Scientist: The target is an N-acetyltransferase domain-containing protein from Olsenella: MAEILPMTEADLEAKARLHVRCWHETYEGLVPQAWLDENITYGRMLARQRRIGWERVLLAWDRGVPVGFASWEDEARAWAGRRGVSEVSSIYLLRSHQGRGVGRALMEAALERCAHESVALLVLAGNDRAIGFYEHLGFSLTGRSVADEPLTELEMLR

The starting minibinder is: MTEDEKALRFLDDLEAFVDAIFNGTSSPMDPRDALDAIFFLMGTDEVIDPRSPEFRRQFDETMARLRAMSPEELAEAVAGALIEAALG

The two are predicted to dock like this:
Amino acid sequence: MAEILPMTEADLEAKARLHVRCWHETYEGLVPQAWLDENITYGRMLARQRRIGWERVLLAWDRGVPVGFASWEDEARAWAGRRGVSEVSSIYLLRSHQGRGVGRALMEAALERCAHESVALLVLAGNDRAIGFYEHLGFSLTGRSVADEPLTELEMLR
Amino acid sequence: MTEDEKALRFLDDLEAFVDAIFNGTSSPMDPRDALDAIFFLMGTDEVIDPRSPEFRRQFDETMARLRAMSPEELAEAVAGALIEAALG
């Protein structure tokens, strides 16, 4: 079973490579491939992670290999328009490790770290697998969306 | 409102956010989202202090480039930045 650990500075390069792989796998067929190739790169993800820090990031490790990550905000970002709500801002797994309980372990660990009992997230419209996963973990679609062309994001709340 | 009008308004909002940083005042934009969008639009792999003159120069150059784009190109660029900032 994968081990869930807080991210450290030493993990920056590994996390950036994992981030790139996770996004390419997750959004294949949902986001134009040319956009993913141009924008979701190792250099960009590494620079971004250095800027925002790693204090609120968890990594899932399988025998020393990073296979997933999750991040949270104690106060949900402004899109939520909600007070007293935390946010799971990222949760991603490599395809090879889906359906093995790792995602549940990551989410549970992130939820335990959130400052608030109520937690929100955004999920890309059309990502039915992710929506089903979040529903299984106690989230529900709220009926709110954040419509940005070319993609629409749906709010879920627990 | 058309998509290019929304995109131009977003650029205005980012410019106001950056002005607020340099004036030491507050902005209604969430700084986590605003900075993610700005760095995405700048297209840089560098970590740059948002309070530095270098950041301001690159930001201004980026805004000039974006405002020179066709309406379709601008709408696509802004949408990408908003998605990246939101989904992380």

All structures and binding outcomes here come from computation, not experiment.

What happens with D to Y at position 33 and E to K at position 46? Binder D33 forms a salt bridge with target R77, while E46 only grazes target A47.

Colleague: This variant is predicted to impair binding. Neither new residue holds a steady contact, and the binder's D30 and R32 lose hydrogen bonds to the target backbone. Losing the acid beside R77 may loosen that whole patch.

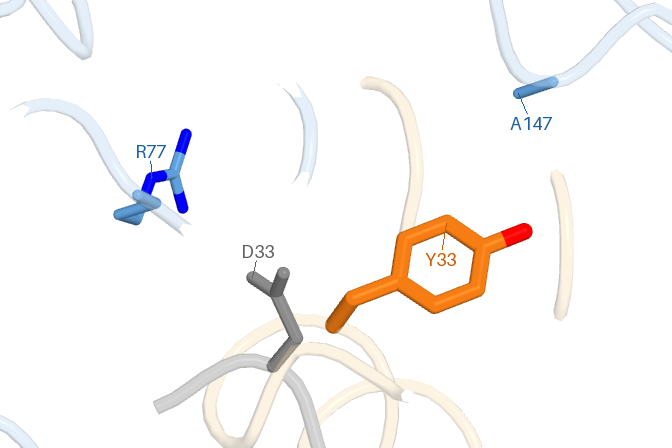
D to Y at position 33 near R77 and A147, with old side chains gray, new ones orange and target residues blue. Here and below, any dashes link polar atoms that lie close in one sampled model; a bond that most other predictions lack is treated as absent in the text.

Scientist: Back on the starting design, what about F to W at position 39 and I to L at position 83? They rest against target R51 and L151, respectively.

Colleague: The pair is predicted to be harmless, without a gain, so the baseline stays. W39 still meets R51, and L83 reaches target V31 and W35 as well as L151. Why the extra packing brings no benefit is unclear.

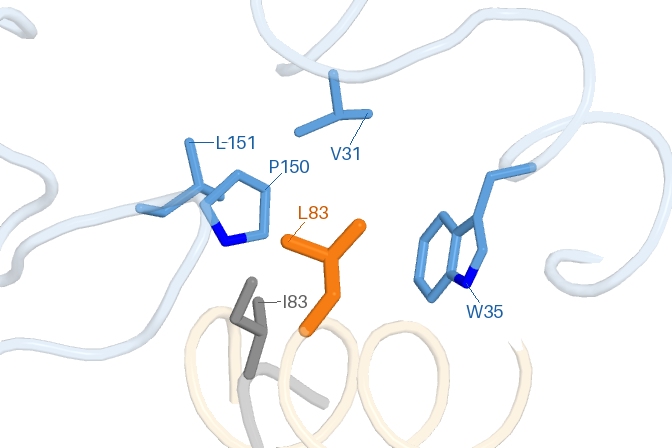
I to L at position 83, with target V31, W35, P150 and L151.

Scientist: And R to E at position 9 with R to D at position 32? R9 has no steady contact. In helix 2, R32 pairs with target E73, hydrogen-bonds to the E75 backbone and lies against R77.

Colleague: The predicted effect is strongly negative, with no reliable bound arrangement. Putting an acid opposite E73 probably turns attraction into repulsion, though position 9 could contribute.

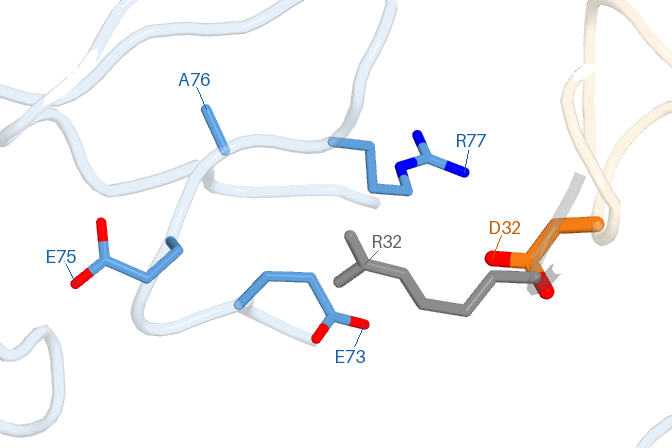
R to D at position 32, with target E73, E75, A76 and R77.

Scientist: How about F to H at position 22 and D to L at position 45? F22 has no lasting contact, while D45, in a loop, touches target G43 and hydrogen-bonds to the R44 backbone.

Colleague: These mutations are predicted to improve binding, and both enter the baseline. H22 stays off the target, but L45 settles against R44 and A47, and binder F40 gains contact with R44. Leucine plausibly suits alanine and the nonpolar stem of arginine.

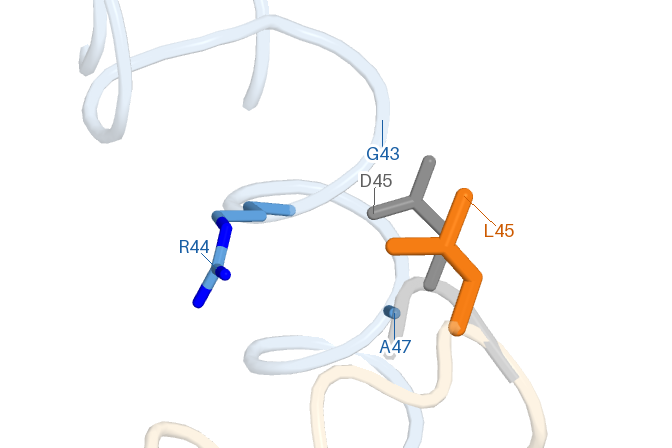
D to L at position 45, with target G43, R44 and A47.

Scientist: In helix 4, what about I to Q at position 83 and E to D at position 84? I83 touches target W35, P150 and L151; E84 touches W35 and forms a salt bridge with R48.

Colleague: That is predicted to be very harmful, and the binder finds no dependable placement. Glutamine brings polarity to a greasy patch, and aspartate may be too short for R48.

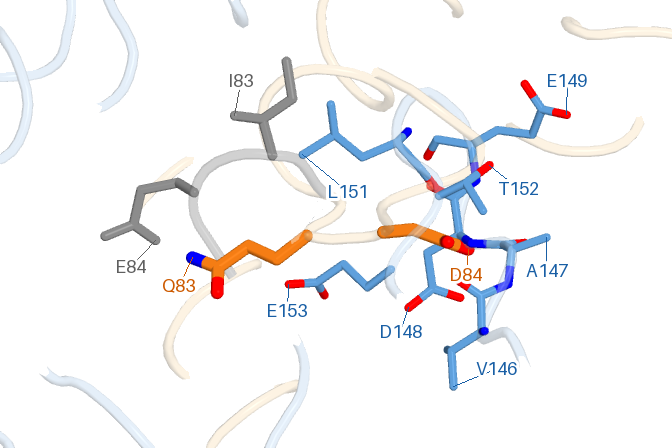
I to Q at position 83 and E to D at position 84, overlaid on the earlier pose, with target V146 to E149 and L151 to E153.

Scientist: Take D to I at position 30 and L to Y at position 82. Loop residue D30 lies against target R77 and A78, hydrogen-bonding to the A78 backbone; L82 brushes E149 and P150.

Colleague: The variant is predicted to impair binding severely, leaving the pose uncertain. Isoleucine's side chain cannot hydrogen-bond, and tyrosine may also disturb the binder's own packing.

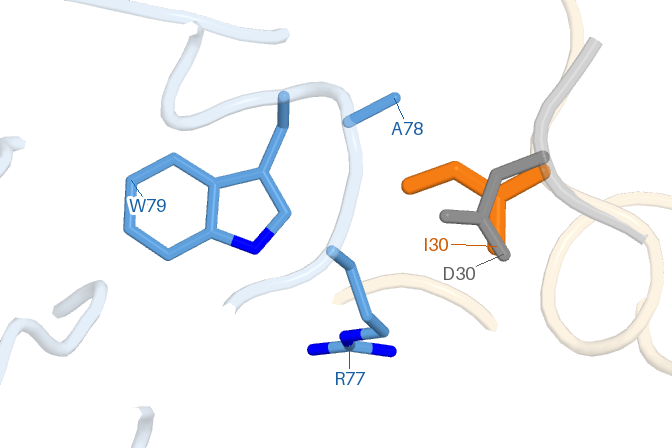
D to I at position 30, with target R77, A78 and W79.

Scientist: What of R to N at position 32 and D to E at position 36? R32 holds target E73, E75 and R77, and D36 forms salt bridges with R48 and R51.

Colleague: Here the predicted effect is strongly negative. E36 keeps those bridges, but N32 has no steady contact, suggesting that arginine's reach and charge matter.

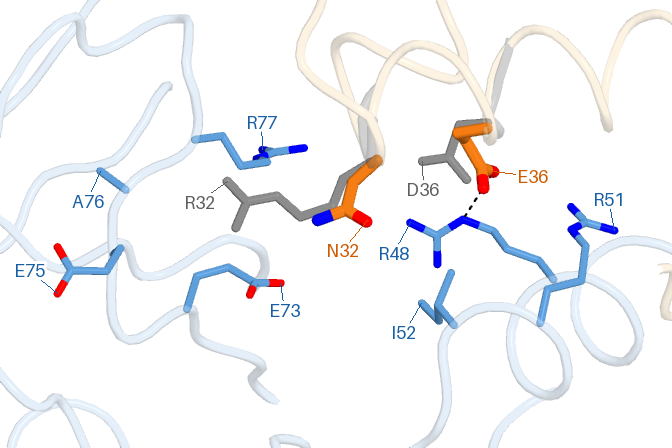
R to N at position 32 and D to E at position 36, with target R48, R51, E73 and R77.

Scientist: And F to L at position 39 with L to E at position 45? F39 leans on target R51, and L45 on R44 and A47.

Colleague: Together they are predicted to be very harmful. L39 keeps R51 and E45 touches G43 and R44, but binder F40, V47 and I83 lose contact with target R44, R50 and W35, respectively. The binder may sit less snugly, through either mutation.

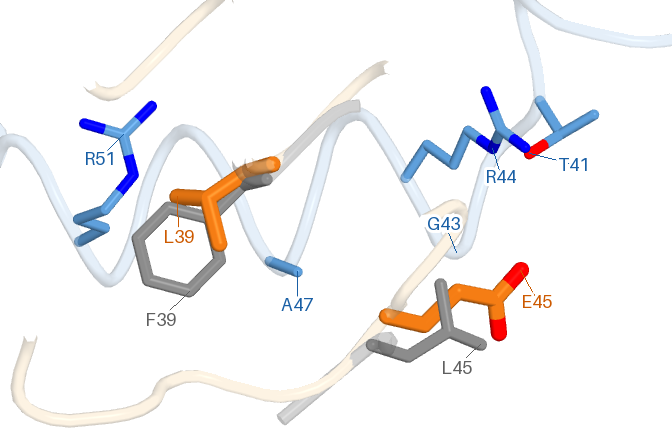
F to L at position 39 and L to E at position 45, with target G43, R44, A47 and R51.

Scientist: Suppose we make F to Y at position 40 and E to D at position 84. F40 packs against target W35, N39 and R44; E84 meets W35 and R48.

Colleague: That is predicted to impair binding. Y40 adds hydrogen bonds to W35 and N39 but loses R44, while D84 shifts its salt bridge from R48 to R44. The new polar bonds apparently don't repay what is lost.

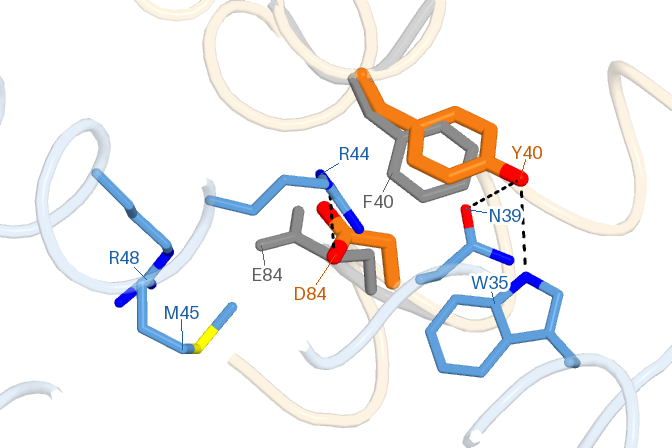
F to Y at position 40 and E to D at position 84, with target W35, N39, R44 and R48.

Scientist: How do D to K at position 30 and L to F at position 82 fare? D30 sits against target R77 and A78, and L82 skims E149 and P150.

Colleague: Their predicted effect is strongly negative. K30 keeps only A78, F82 grazes E153, and binder D33 loses its bridge to R77. A positive charge beside that arginine is a likely cause.

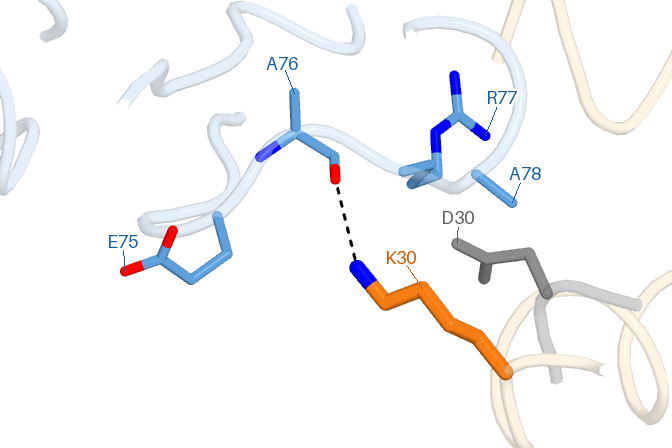
D to K at position 30, with target E75 to A78.

Scientist: What about F to M at position 39 with I to L at position 83? F39 contacts target R51; I83 contacts W35, P150 and L151.

Colleague: This combination is predicted to be helpful and becomes the baseline. M39 stays on R51, L83 touches V31, W35 and L151, and binder R32 gains a hydrogen bond to the A76 backbone. L83 brought no gain alongside W39 in an earlier background, so flexible methionine may be the better companion.

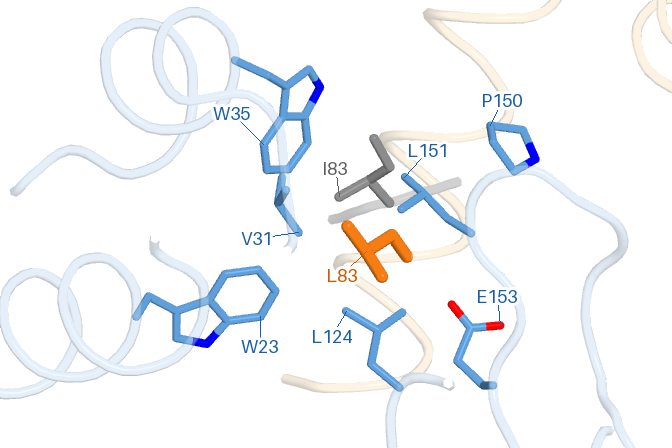
I to L at position 83, with target V31, W35, P150 and L151.

Scientist: Now F to E at position 40 and E to N at position 84? F40 rests on target W35 and N39, and E84 pairs with R48.

Colleague: These are predicted to impair binding greatly, and no convincing pose emerges. Removing aromatic packing and a salt bridge together probably leaves too little grip.

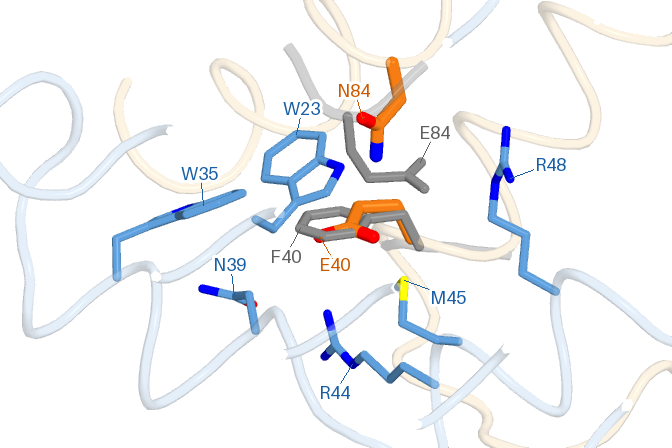
F to E at position 40 and E to N at position 84, overlaid on the earlier pose, with target W35, N39, R44 and R48.

Scientist: And L to E at position 8 with E to F at position 84? L8 has no steady contact, while E84 has its bridge to target R48.

Colleague: The predicted effect is positive, and both are carried forward. E8 makes no steady contact either, but F84 nestles among target W23, I40, R44, M45 and R48. The ring seems to fill a largely nonpolar pocket that glutamate left underused.

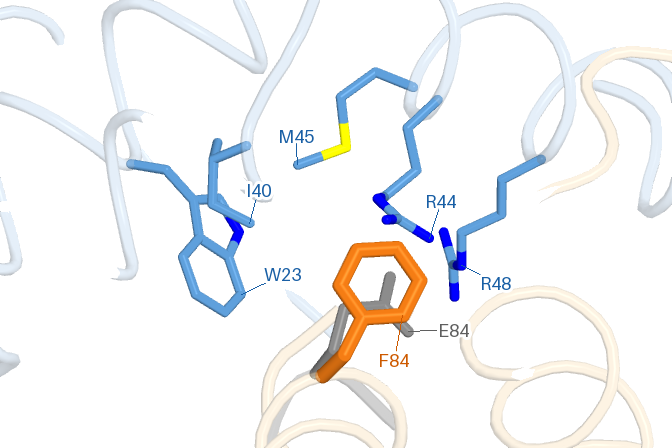
E to F at position 84, with target W23, I40, R44, M45 and R48.

Scientist: What about E to Y at position 3 and L to R at position 45? E3 touches target E149, and L45 now touches G43.

Colleague: They are predicted to leave binding about the same, so the baseline stands. Y3 keeps E149 and R45 only brushes A47. Leucine at 45 thus seems dispensable in this background, unless the mutations offset each other.

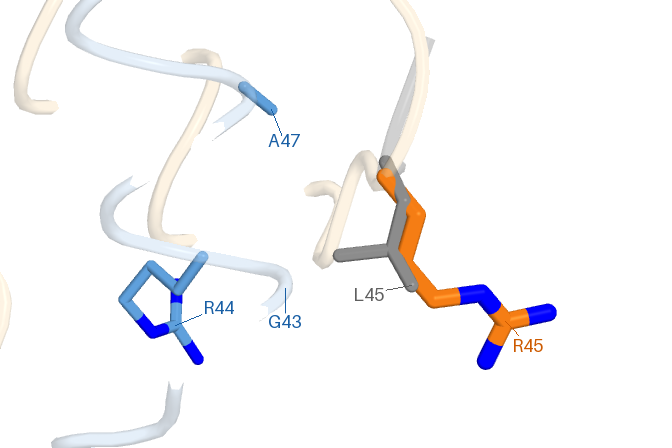
L to R at position 45, with target G43, R44 and A47.

Scientist: Consider G to S at position 80 and L to P at position 82. G80 grazes target W35, and L82 has no steady contact here.

Colleague: The variant is predicted to be very harmful, with no trustworthy pose. Proline probably distorts helix 4, and serine may crowd W35.

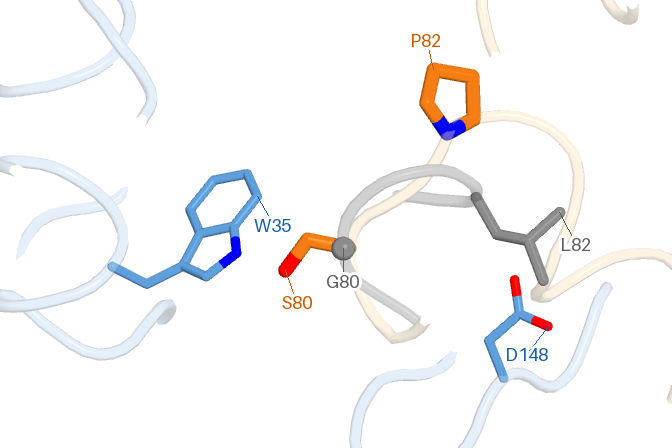
G to S at position 80 and L to P at position 82, overlaid on the earlier pose, with target W35 and D148.

Scientist: How about D to Y at position 36 and L to I at position 82? D36 pairs with target R48 and R51, while L82 stays clear of the target.

Colleague: This pair is predicted to impair binding. Y36 lies against R48, R51 and I52, and I82 reaches W79, but the added packing apparently cannot replace the salt bridges.

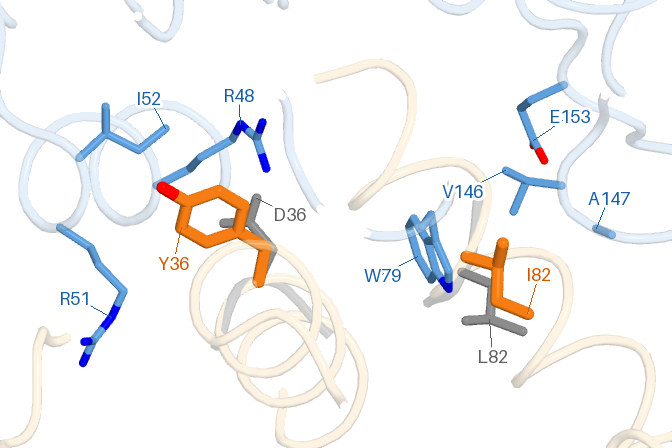
D to Y at position 36 and L to I at position 82, with target R48, R51, I52 and W79.

Scientist: And L to F at position 35 with L to P at position 83? L35 skims target R51; L83 packs against V31, W35 and L151.

Colleague: The predicted effect is strongly negative, and the binder's placement becomes uncertain. Proline likely costs both helical shape and nonpolar packing, though F35 may share the blame.

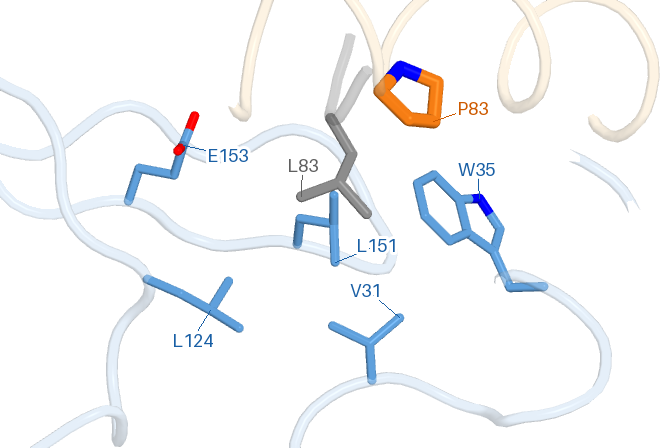
L to P at position 83, with target V31, W35 and L151.

Scientist: What about F to E at position 40 and L to M at position 87? F40 contacts target W35, N39 and R44. L87 contacts W23, Y27, L124 and E153, and its backbone hydrogen-bonds to Y92.

Colleague: These mutations are predicted to be harmful. M87 keeps most of its surroundings, trading L124 for L122 and V123. E40 forms a salt bridge with R44 but leaves W35, and binder F84 loses R44. Lost aromatic packing is the likelier cause.

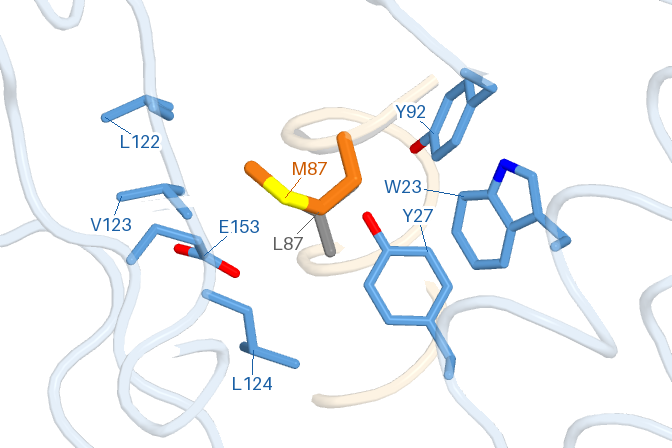
L to M at position 87, with target W23, Y27, Y92 and L122 to L124.

Scientist: Which design is best overall?

Colleague: The baseline carrying E8, H22, M39, L45, L83 and F84, predicted to bind far better than the start: MTEDEKAERFLDDLEAFVDAIHNGTSSPMDPRDALDAIMFLMGTLEVIDPRSPEFRRQFDETMARLRAMSPEELAEAVAGALLFAALG

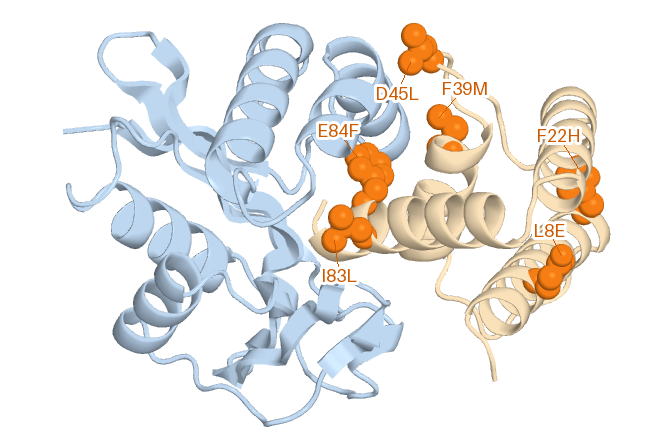
The final complex, with the target pale blue, the binder pale orange and changed side chains as orange spheres.

Scientist: So what does this target want from a binder?

Colleague: With the caution that mutations came in pairs, the predictions favor nonpolar anchors flanked by matched charges. In the binder, that means leucine at 83 against target V31, W35 and L151, phenylalanine at 84 among W23, I40 and M45, and leucine at 87 against W23 and Y27. Phenylalanine at 40 covers W35, and methionine at 39 suits R51.

Around these, they favor arginine at 32 for target E73, and aspartates at 30 and 33 beside R77 and at 36 for R48 and R51. They disfavor removing or reversing those charges, making the anchors polar, and putting proline in helix 4.